# Editing a nanobody against a streptococcal NUDIX protein

The target was a NUDIX domain-containing protein from *Streptococcus gallinaceus*.

Target sequence: MRATVIILDESERYAIAIGRMKNGRSYLVWPGGRIEEGETPEQAAVREIQEELAISLEMSSLEQLEATAEGMTFLAATKLQRQPLEIGGEERERMTEYNAYQPYWQELAHLDQVSIFPLISLERIKKK

The site spanned strands carrying target residues G19 to M21, S26 to L28 and A100 to E107, with a loop around E97 and a helix bearing H110 and Q113. The binder was a 112-residue nanobody, numbered sequentially along its chain rather than by an antibody scheme.

Starting binder: EVQLVESGGGLVQAGGSLRLSCVASGIDFDLIFAAWYRQPPGNERDWVATILGRYTSYADSVKGRFTVSRDNAKNTLYLQMNSLEPEDTATYYCWDFSSAIWGQGTLVTVSS

Modelled complex:
């Protein structure tokens, strides 16, 4: 089970996504990770965002967008200024040319031109 | 409005070198996650190289000959192409993952 968080910029035109490069191949994921034993999806969401992005979210700021058998996707009520994103310290130490990880701002208007996992529709993001 | 403009293409003899540029405008931050593709005449667009932050990856056919790099101050992505071969003849495109747009392309012709 995965907890995923959509974090918008102040204009709501961009969301934080994560580019991965593993064994010469690149792919895209939304921020988040595995829900650990004894964790709620909200707890996992806050923990993963802190670990991956060094961003502290309050659990009360998470709104549920979608729940499936595979996990839960949240929208953060907190919107951020669109600034260069940092990699969490622990993740930076593990990065190599064969296993790289980089947060970036993804424009939502052209979301159908990229595949970011887990898949979530722009309509669901925008109707909130 | 985000735009990508490639330049630096042209005619070059086999064994020669070219440096392609892709200048981004309308972007508020760096080309942190971007790629080069190429489309040989009459063929599909093929992946060439990717840059993700500080990390790069290359197609096997260009490893050791091509280098992708970025100049953040100029919002420019580069492709240094050395030891060019006739099969490198193609229109070269840059792609920005953040904006999900292509450039217009720049033609590279490698003569034997």
């Amino acid at each position: 089970m995965r907890a995923t968080v959509i974090i918008l910029d102040e204009s709501e035109r961009y969301a934080i996504a994560i580019g991965r490069m593993k064994n010469g191949r690149s792919y895209l994921v939304w921020p988040g990770g595995r829900i650990e034993e004894g964790e709620t999806p909200e707890q996992a969401a806050v923990r993963e965002i802190q670990e991956e992005l060094a961003i502290s979210l309050e659990m009360s700021s998470l709104e549920q967008l979608e729940a499936t058998a595979e996990g839960m996707t949240f929208l953060a009520a907190t919107k951020l200024q669109r600034q260069p994103l940092e990699i969490g310290g622990e993740e930076r130490e593990r990065m190599t040319e064969y296993n790289a990880y980089q947060p970036y701002w993804q424009e939502l208007a052209h979301l159908d031109q990229v595949s970011i996992f887990p898949l979530i529709s722009l309509e669901r993001i925008k109707k909130k | 409005e985000v735009q990508l403009v490639e330049s630096g293409g042209g005619l070059v003899q086999a064994g020669g070198s070219l440096r392609l540029s892709c200048v981004a405008s309308g972007i508020d931050f760096d080309l942190i996650f971007a790629a080069w593709y190429r489309q040989p005449p009459g063929n599909e667009r093929d992946w060439v190289a990717t840059i993700l932050g500080r990390y790069t990856s290359y197609a096997d056919s260009v490893k050791g000959r091509f280098t992708v790099s970025r100049d953040n101050a100029k919002n420019t992505l580069y492709l240094q192409m050395n030891s060019l071969e006739p099969e490198d003849t193609a229109t070269y495109y840059c792609w920005d993952f953040s904006s999900a747009i292509w450039g217009q392309g720049t033609l590279v012709t490698v003569s034997s």

Every structure and outcome here was computed, not measured. Each variant was made from, and compared with, the best design so far, called the baseline.

## I32->T

I32->T in CDR1 ranked far worse. Threonine still lay against target Q102, but binder F29 lost its packing on target R82 and W105, while binder S99 gained a backbone hydrogen bond to target H110. The smaller, more polar side chain may have supported CDR1 less well.

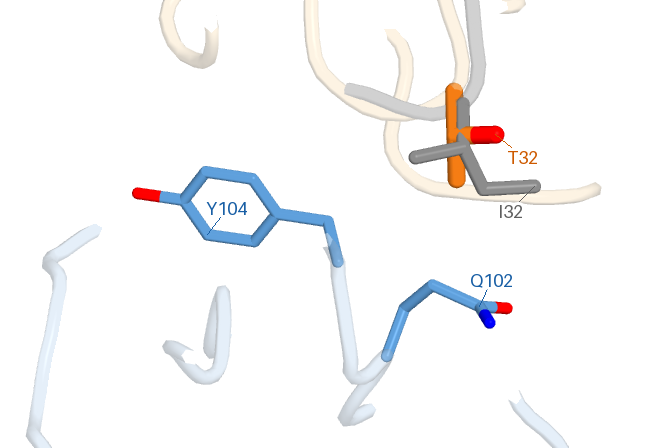
I32->T near target Q102 and Y104, with the old side chain gray, the new one orange and target residues blue. Each close-up shows one of several predicted models, with close polar atoms joined by dashes; the text goes by what most predictions agree on, which may be fewer bonds.

## L52->F, Y55->F and S98->T

With L52->F, Y55->F and S98->T, the modelled interface deteriorated sharply, and no reliable pose emerged. Leucine had nestled against target G19, R20, M21 and Q102. A phenyl ring might have crowded that spot, but no edit could be blamed individually.

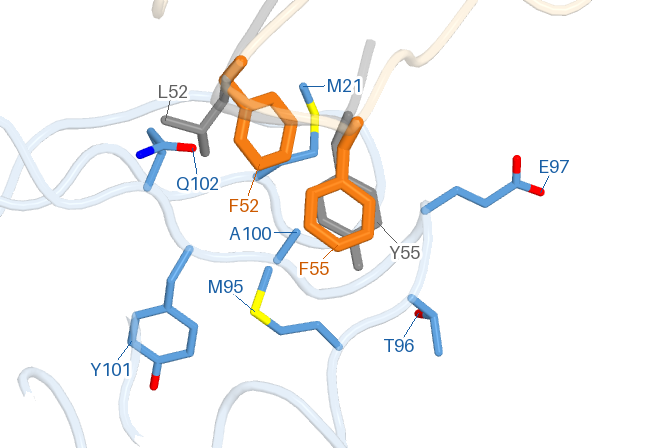
L52->F and Y55->F with target M21, M95 to E97 and A100 to Q102.

## Y55->V

Y55->V in CDR2 ranked better and became the baseline. Valine kept tyrosine's contacts with target M95, E97 and A100 and added T96. Binder K63, in the framework, formed a salt bridge with target E97, and binder S99 a backbone hydrogen bond with target H110. A compact branched side chain perhaps let the surfaces settle closer.

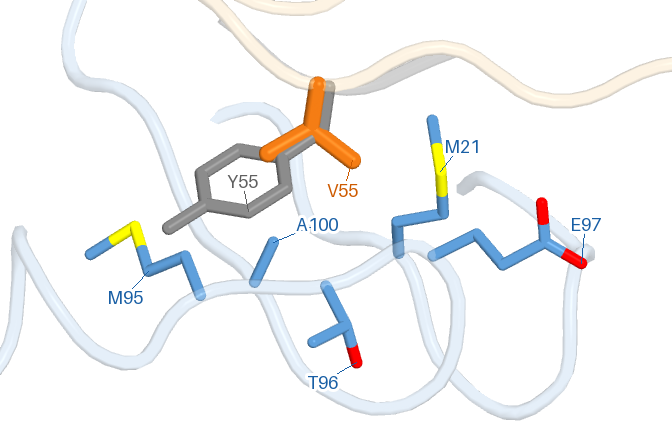
Y55->V beside target M21, M95, T96, E97 and A100.

## S57->N

S57->N was expected to hurt considerably. Asparagine retained serine's contact with target M21 and hydrogen bond to the G24 backbone, and also packed against G24. However, binder L52 lost target Y101 and the K63 salt bridge broke, suggesting that the extra bulk shifted CDR2.

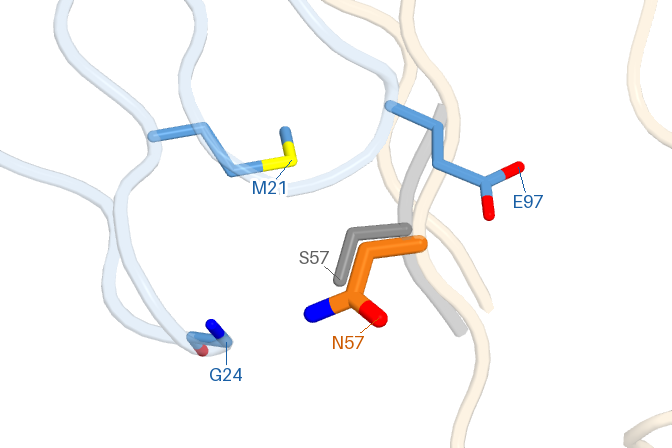
S57->N near target M21, G24 and E97.

## V55->Q, F97->W and S98->A

The combination of V55->Q, F97->W and S98->A was inferior by the score. Glutamine gave up target M95 and T96, alanine lacked the hydroxyl that had bonded to the target's W105 backbone, and the K63 salt bridge disappeared. Tryptophan kept phenylalanine's contacts. Any of the losses could have contributed.

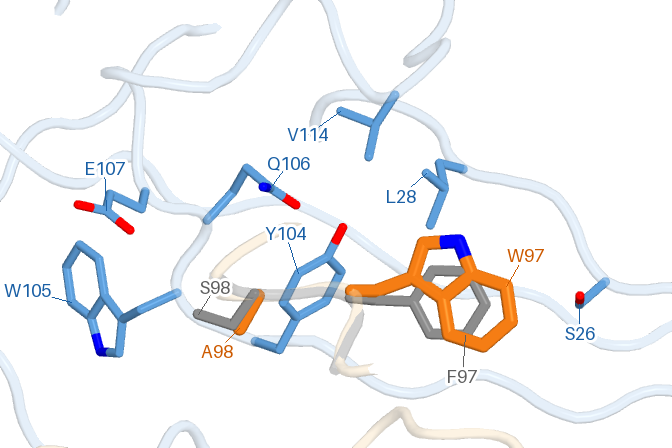
S98->A and F97->W with target S26, L28, Y104 to E107 and V114.

## L52->K

L52->K ranked far below the baseline and left the pose uncertain. Leucine had touched target G19 to M21, Y101 and Q102. Burying a positive charge there, next to target R20, was probably costly.

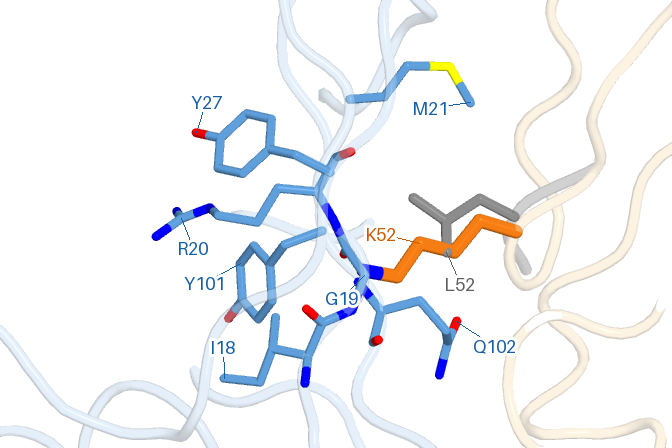
L52->K laid onto the earlier pose, with target I18 to M21, Y27, Y101 and Q102.

## G53->Y, S57->N and F97->V

Together, G53->Y, S57->N and F97->V were markedly inferior by the score, with no dependable pose. Binder G53 had only grazed target Q102, while binder F97 had rested on target L28. Since S57->N had already fared badly alone, the other edits could not be judged.

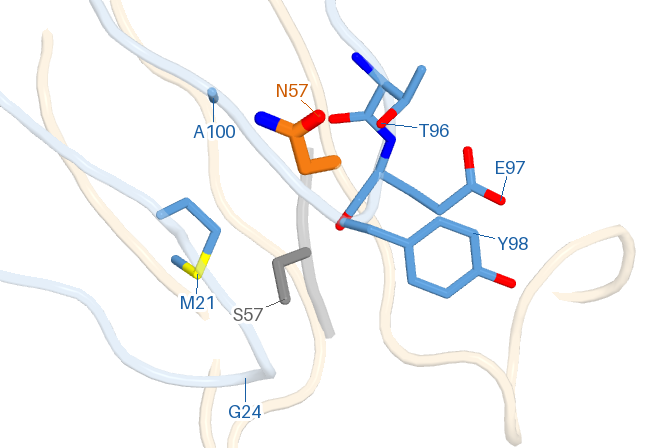
S57->N with target M21, G24, T96 to Y98 and A100.

## F29->R, L52->A and S98->R

The modelled interface deteriorated badly under F29->R, L52->A and S98->R, and the binder could not be placed with confidence. Alanine would fill little of leucine's space, and the arginines brought charge to positions that had packed on target W105 and Y104. These effects were inseparable.

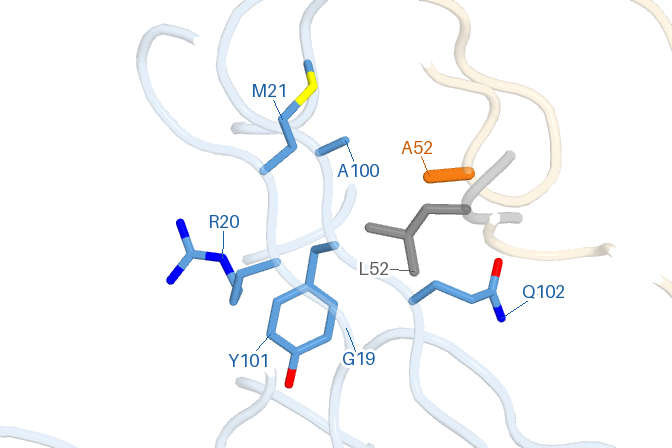
L52->A with target G19 to M21 and A100 to Q102.

## T50->D

T50->D in CDR2 ranked much worse. Aspartate traded threonine's packing on target M21 for a hydrogen bond to target S26, and the K63 salt bridge was lost. The new bond likely could not repay the cost of stripping water from a carboxylate.

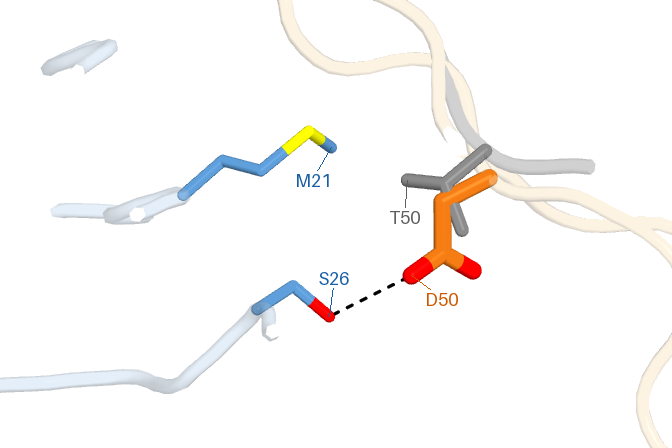
T50->D near target M21 and S26.

## L52->R

L52->R was expected to hurt greatly. The binder adopted another pose, in which arginine touched only target M21 and A100. Like lysine, it seemed too long and too charged for leucine's niche.

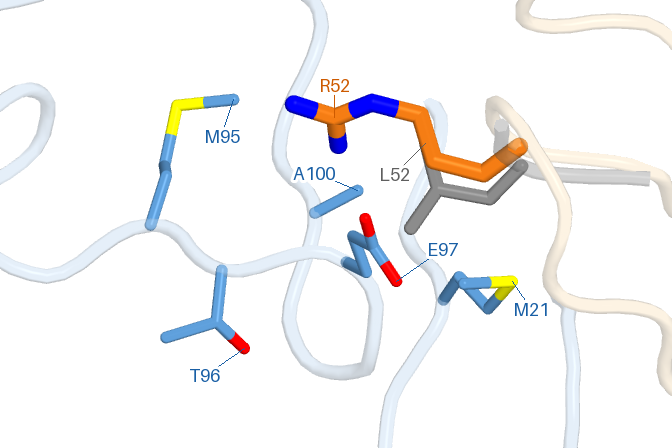
L52->R with target M21, M95 to E97 and A100, the old binder laid onto the new pose.

## A100->G

With A100->G in CDR3, the modelled interface improved, giving a new baseline. Alanine had brushed target H110, Q113 and V114; glycine brushed only the latter two. Binder S99 now packed on target H110 and binder S57 on target E97. Binder F97 moved from target L28 to S26 and lost its backbone bond to Q106, while binder F33 left target Y104. Glycine's flexibility may have let CDR3 resettle, though this mixed exchange did not clearly explain the gain.

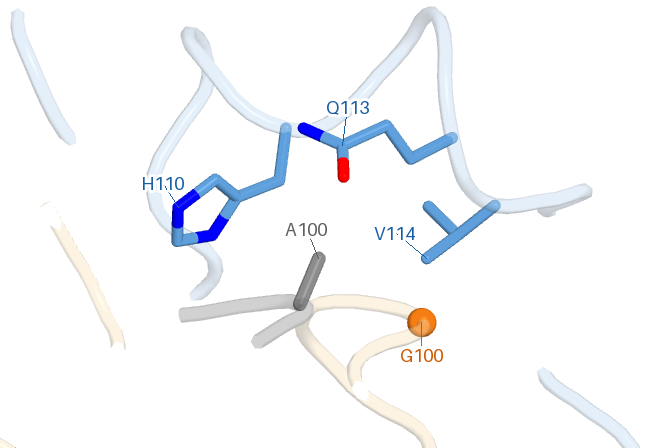
A100->G near target H110, Q113 and V114.

## F29->S, S98->T and S99->R

F29->S, S98->T and S99->R were jointly superior by the score, and all were carried forward. Position 29 had no stable target contact before or after, and threonine kept serine's contacts with target Y104 and Q106. Arginine stayed against target H110 and added a hydrogen bond from its backbone to Q113. Binder F33 gained target M21, although binder D28 approached the like-charged target E107. No single edit could take the credit.

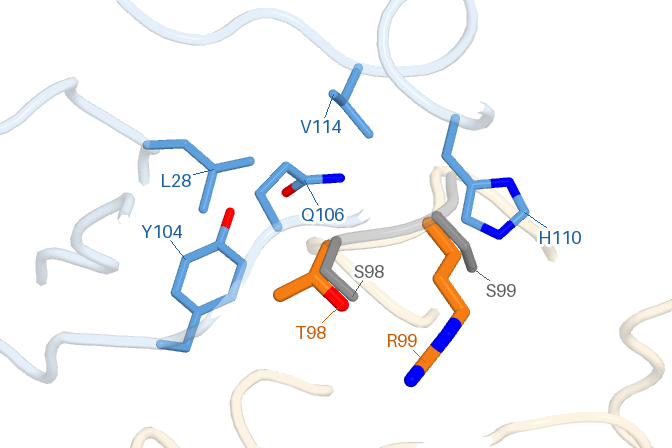
S98->T and S99->R with target L28, Y104, Q106, H110 and V114.

## G100->S

G100->S ranked about level, so glycine stayed. Serine formed a hydrogen bond to the target's Q113 backbone, but binder R99 lost its bond to that residue. The changes may have cancelled out.

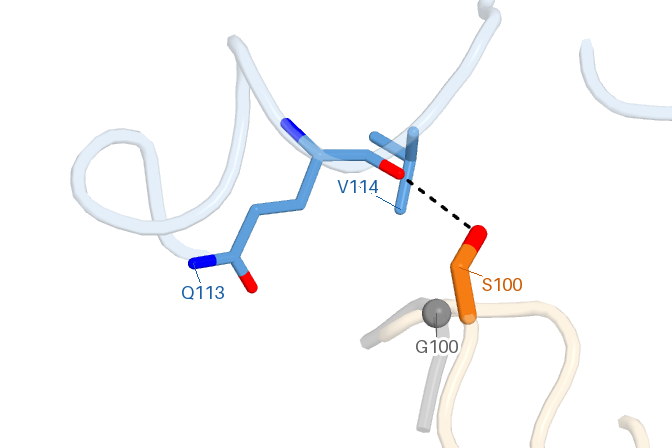
G100->S near target Q113 and V114.

## F33->W, V55->A and T98->S

F33->W, V55->A and T98->S ranked far worse as a group and yielded no trustworthy pose. Binder F33 had sat among target G19, M21, S26 and L28, where tryptophan might not fit. Alanine also offered less surface than valine, so the cause remained open.

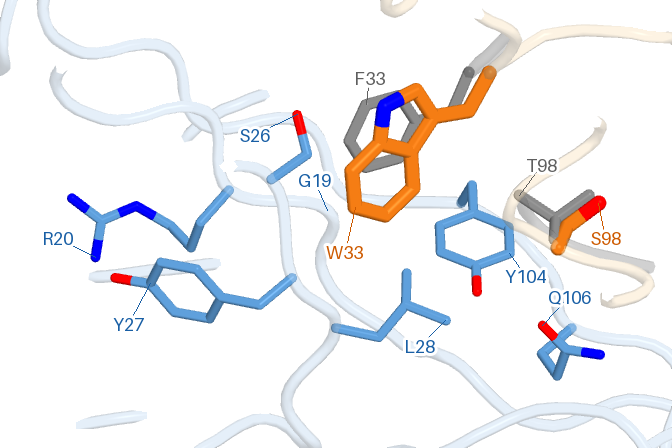
F33->W and T98->S with target G19, R20, S26 to L28, Y104 and Q106.

## V55->I

V55->I left the score essentially unchanged and was not kept. Isoleucine held target M21, E97 and A100 and exchanged T96 for M95. Either branched hydrophobic side chain apparently suited this spot.

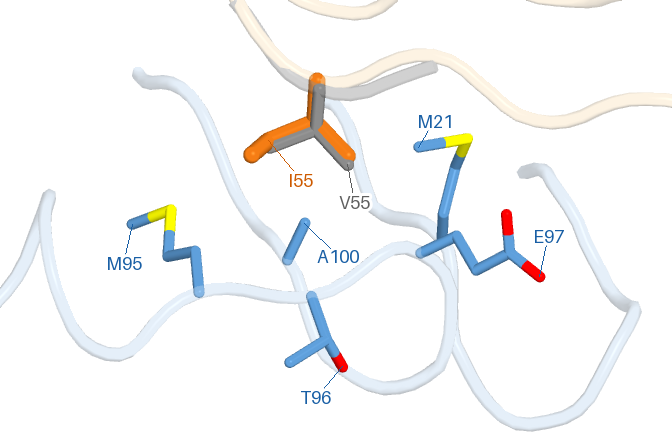
V55->I beside target M21, M95 to E97 and A100.

## L52->K on the updated baseline

Here L52->K was far inferior by the score. The binder took a different pose, with lysine reaching target M21 and A100 but none of G19, R20, Y101 or Q102. This reinforced the inference that the position disfavored long, charged side chains.

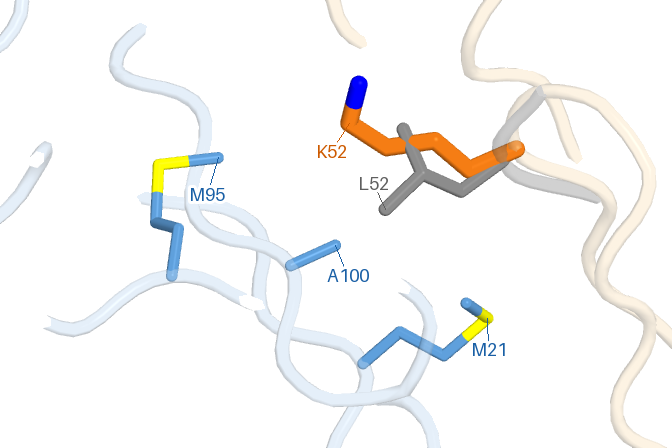
L52->K with target M21, M95 and A100, the old binder laid onto the new pose.

## T56->P

T56->P made no appreciable difference to the ranking, and threonine remained. Both residues only skimmed target M21 and E97, though binder V55 lost its contact with target E97. This peripheral position seemed to tolerate proline's rigidity.

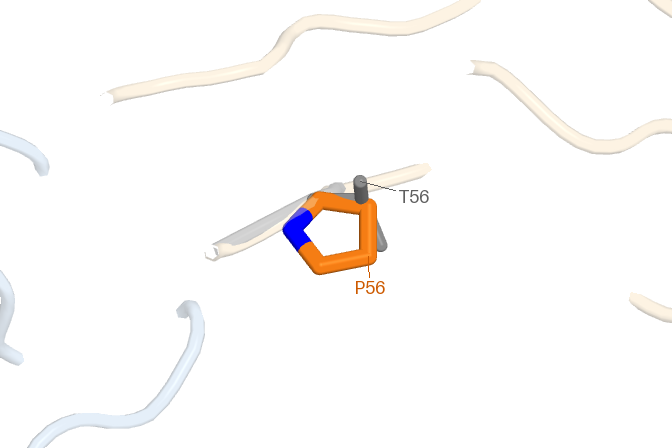
T56->P, with no target residue close enough to be drawn.

## T98->G

T98->G was expected to hurt. The binder's backbone hydrogen bond to target Q106 survived, but packing on Y104 vanished, and binder F33 lost target M21. A side chain here probably helped seat CDR3 against the strand.

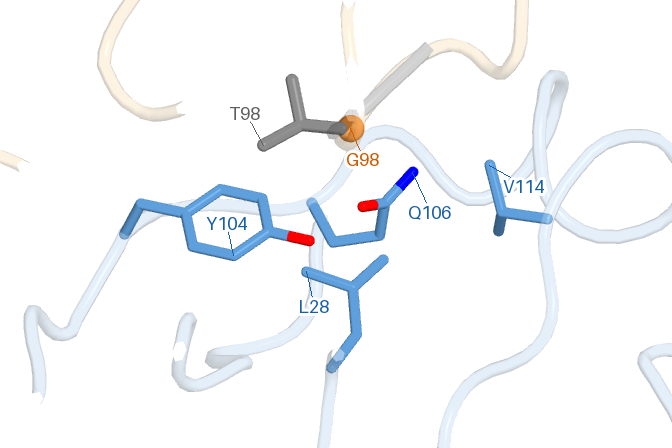
T98->G with target L28, Y104, Q106 and V114.

## What this target wants

The best design carried F29->S, Y55->V, S98->T, S99->R and A100->G. It ranked far above the start, with a confidently predicted interface.

Final binder: EVQLVESGGGLVQAGGSLRLSCVASGIDSDLIFAAWYRQPPGNERDWVATILGRVTSYADSVKGRFTVSRDNAKNTLYLQMNSLEPEDTATYYCWDFTRGIWGQGTLVTVSS

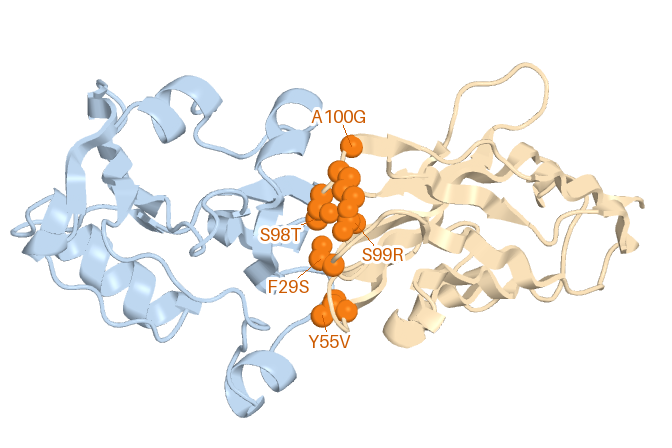
The final complex, with the target pale blue, the binder pale orange and side chains that differ from the start as orange spheres.

The predictions favored a snug, largely hydrophobic cluster around target M21, built from binder F33, T50, L52 and V55. Leucine was retained at 52, where every variant carrying a replacement ranked far worse, while 55 suited valine or isoleucine. Nearby, they favored a small serine at binder 57, with binder K63 pairing with target E97, and isoleucine over threonine at binder 32, against target Q102.

In CDR3, they favored a side chain such as threonine at 98 to cover target Y104, and glycine or serine at 100. Binder R99 reached target H110 and Q113, though its own contribution was never isolated.

The edits to avoid, according to the predictions, were charges at binder 50 or 52, asparagine at 57 and glycine at 98. A new hydrogen bond was no guarantee of a better rank when existing packing was lost.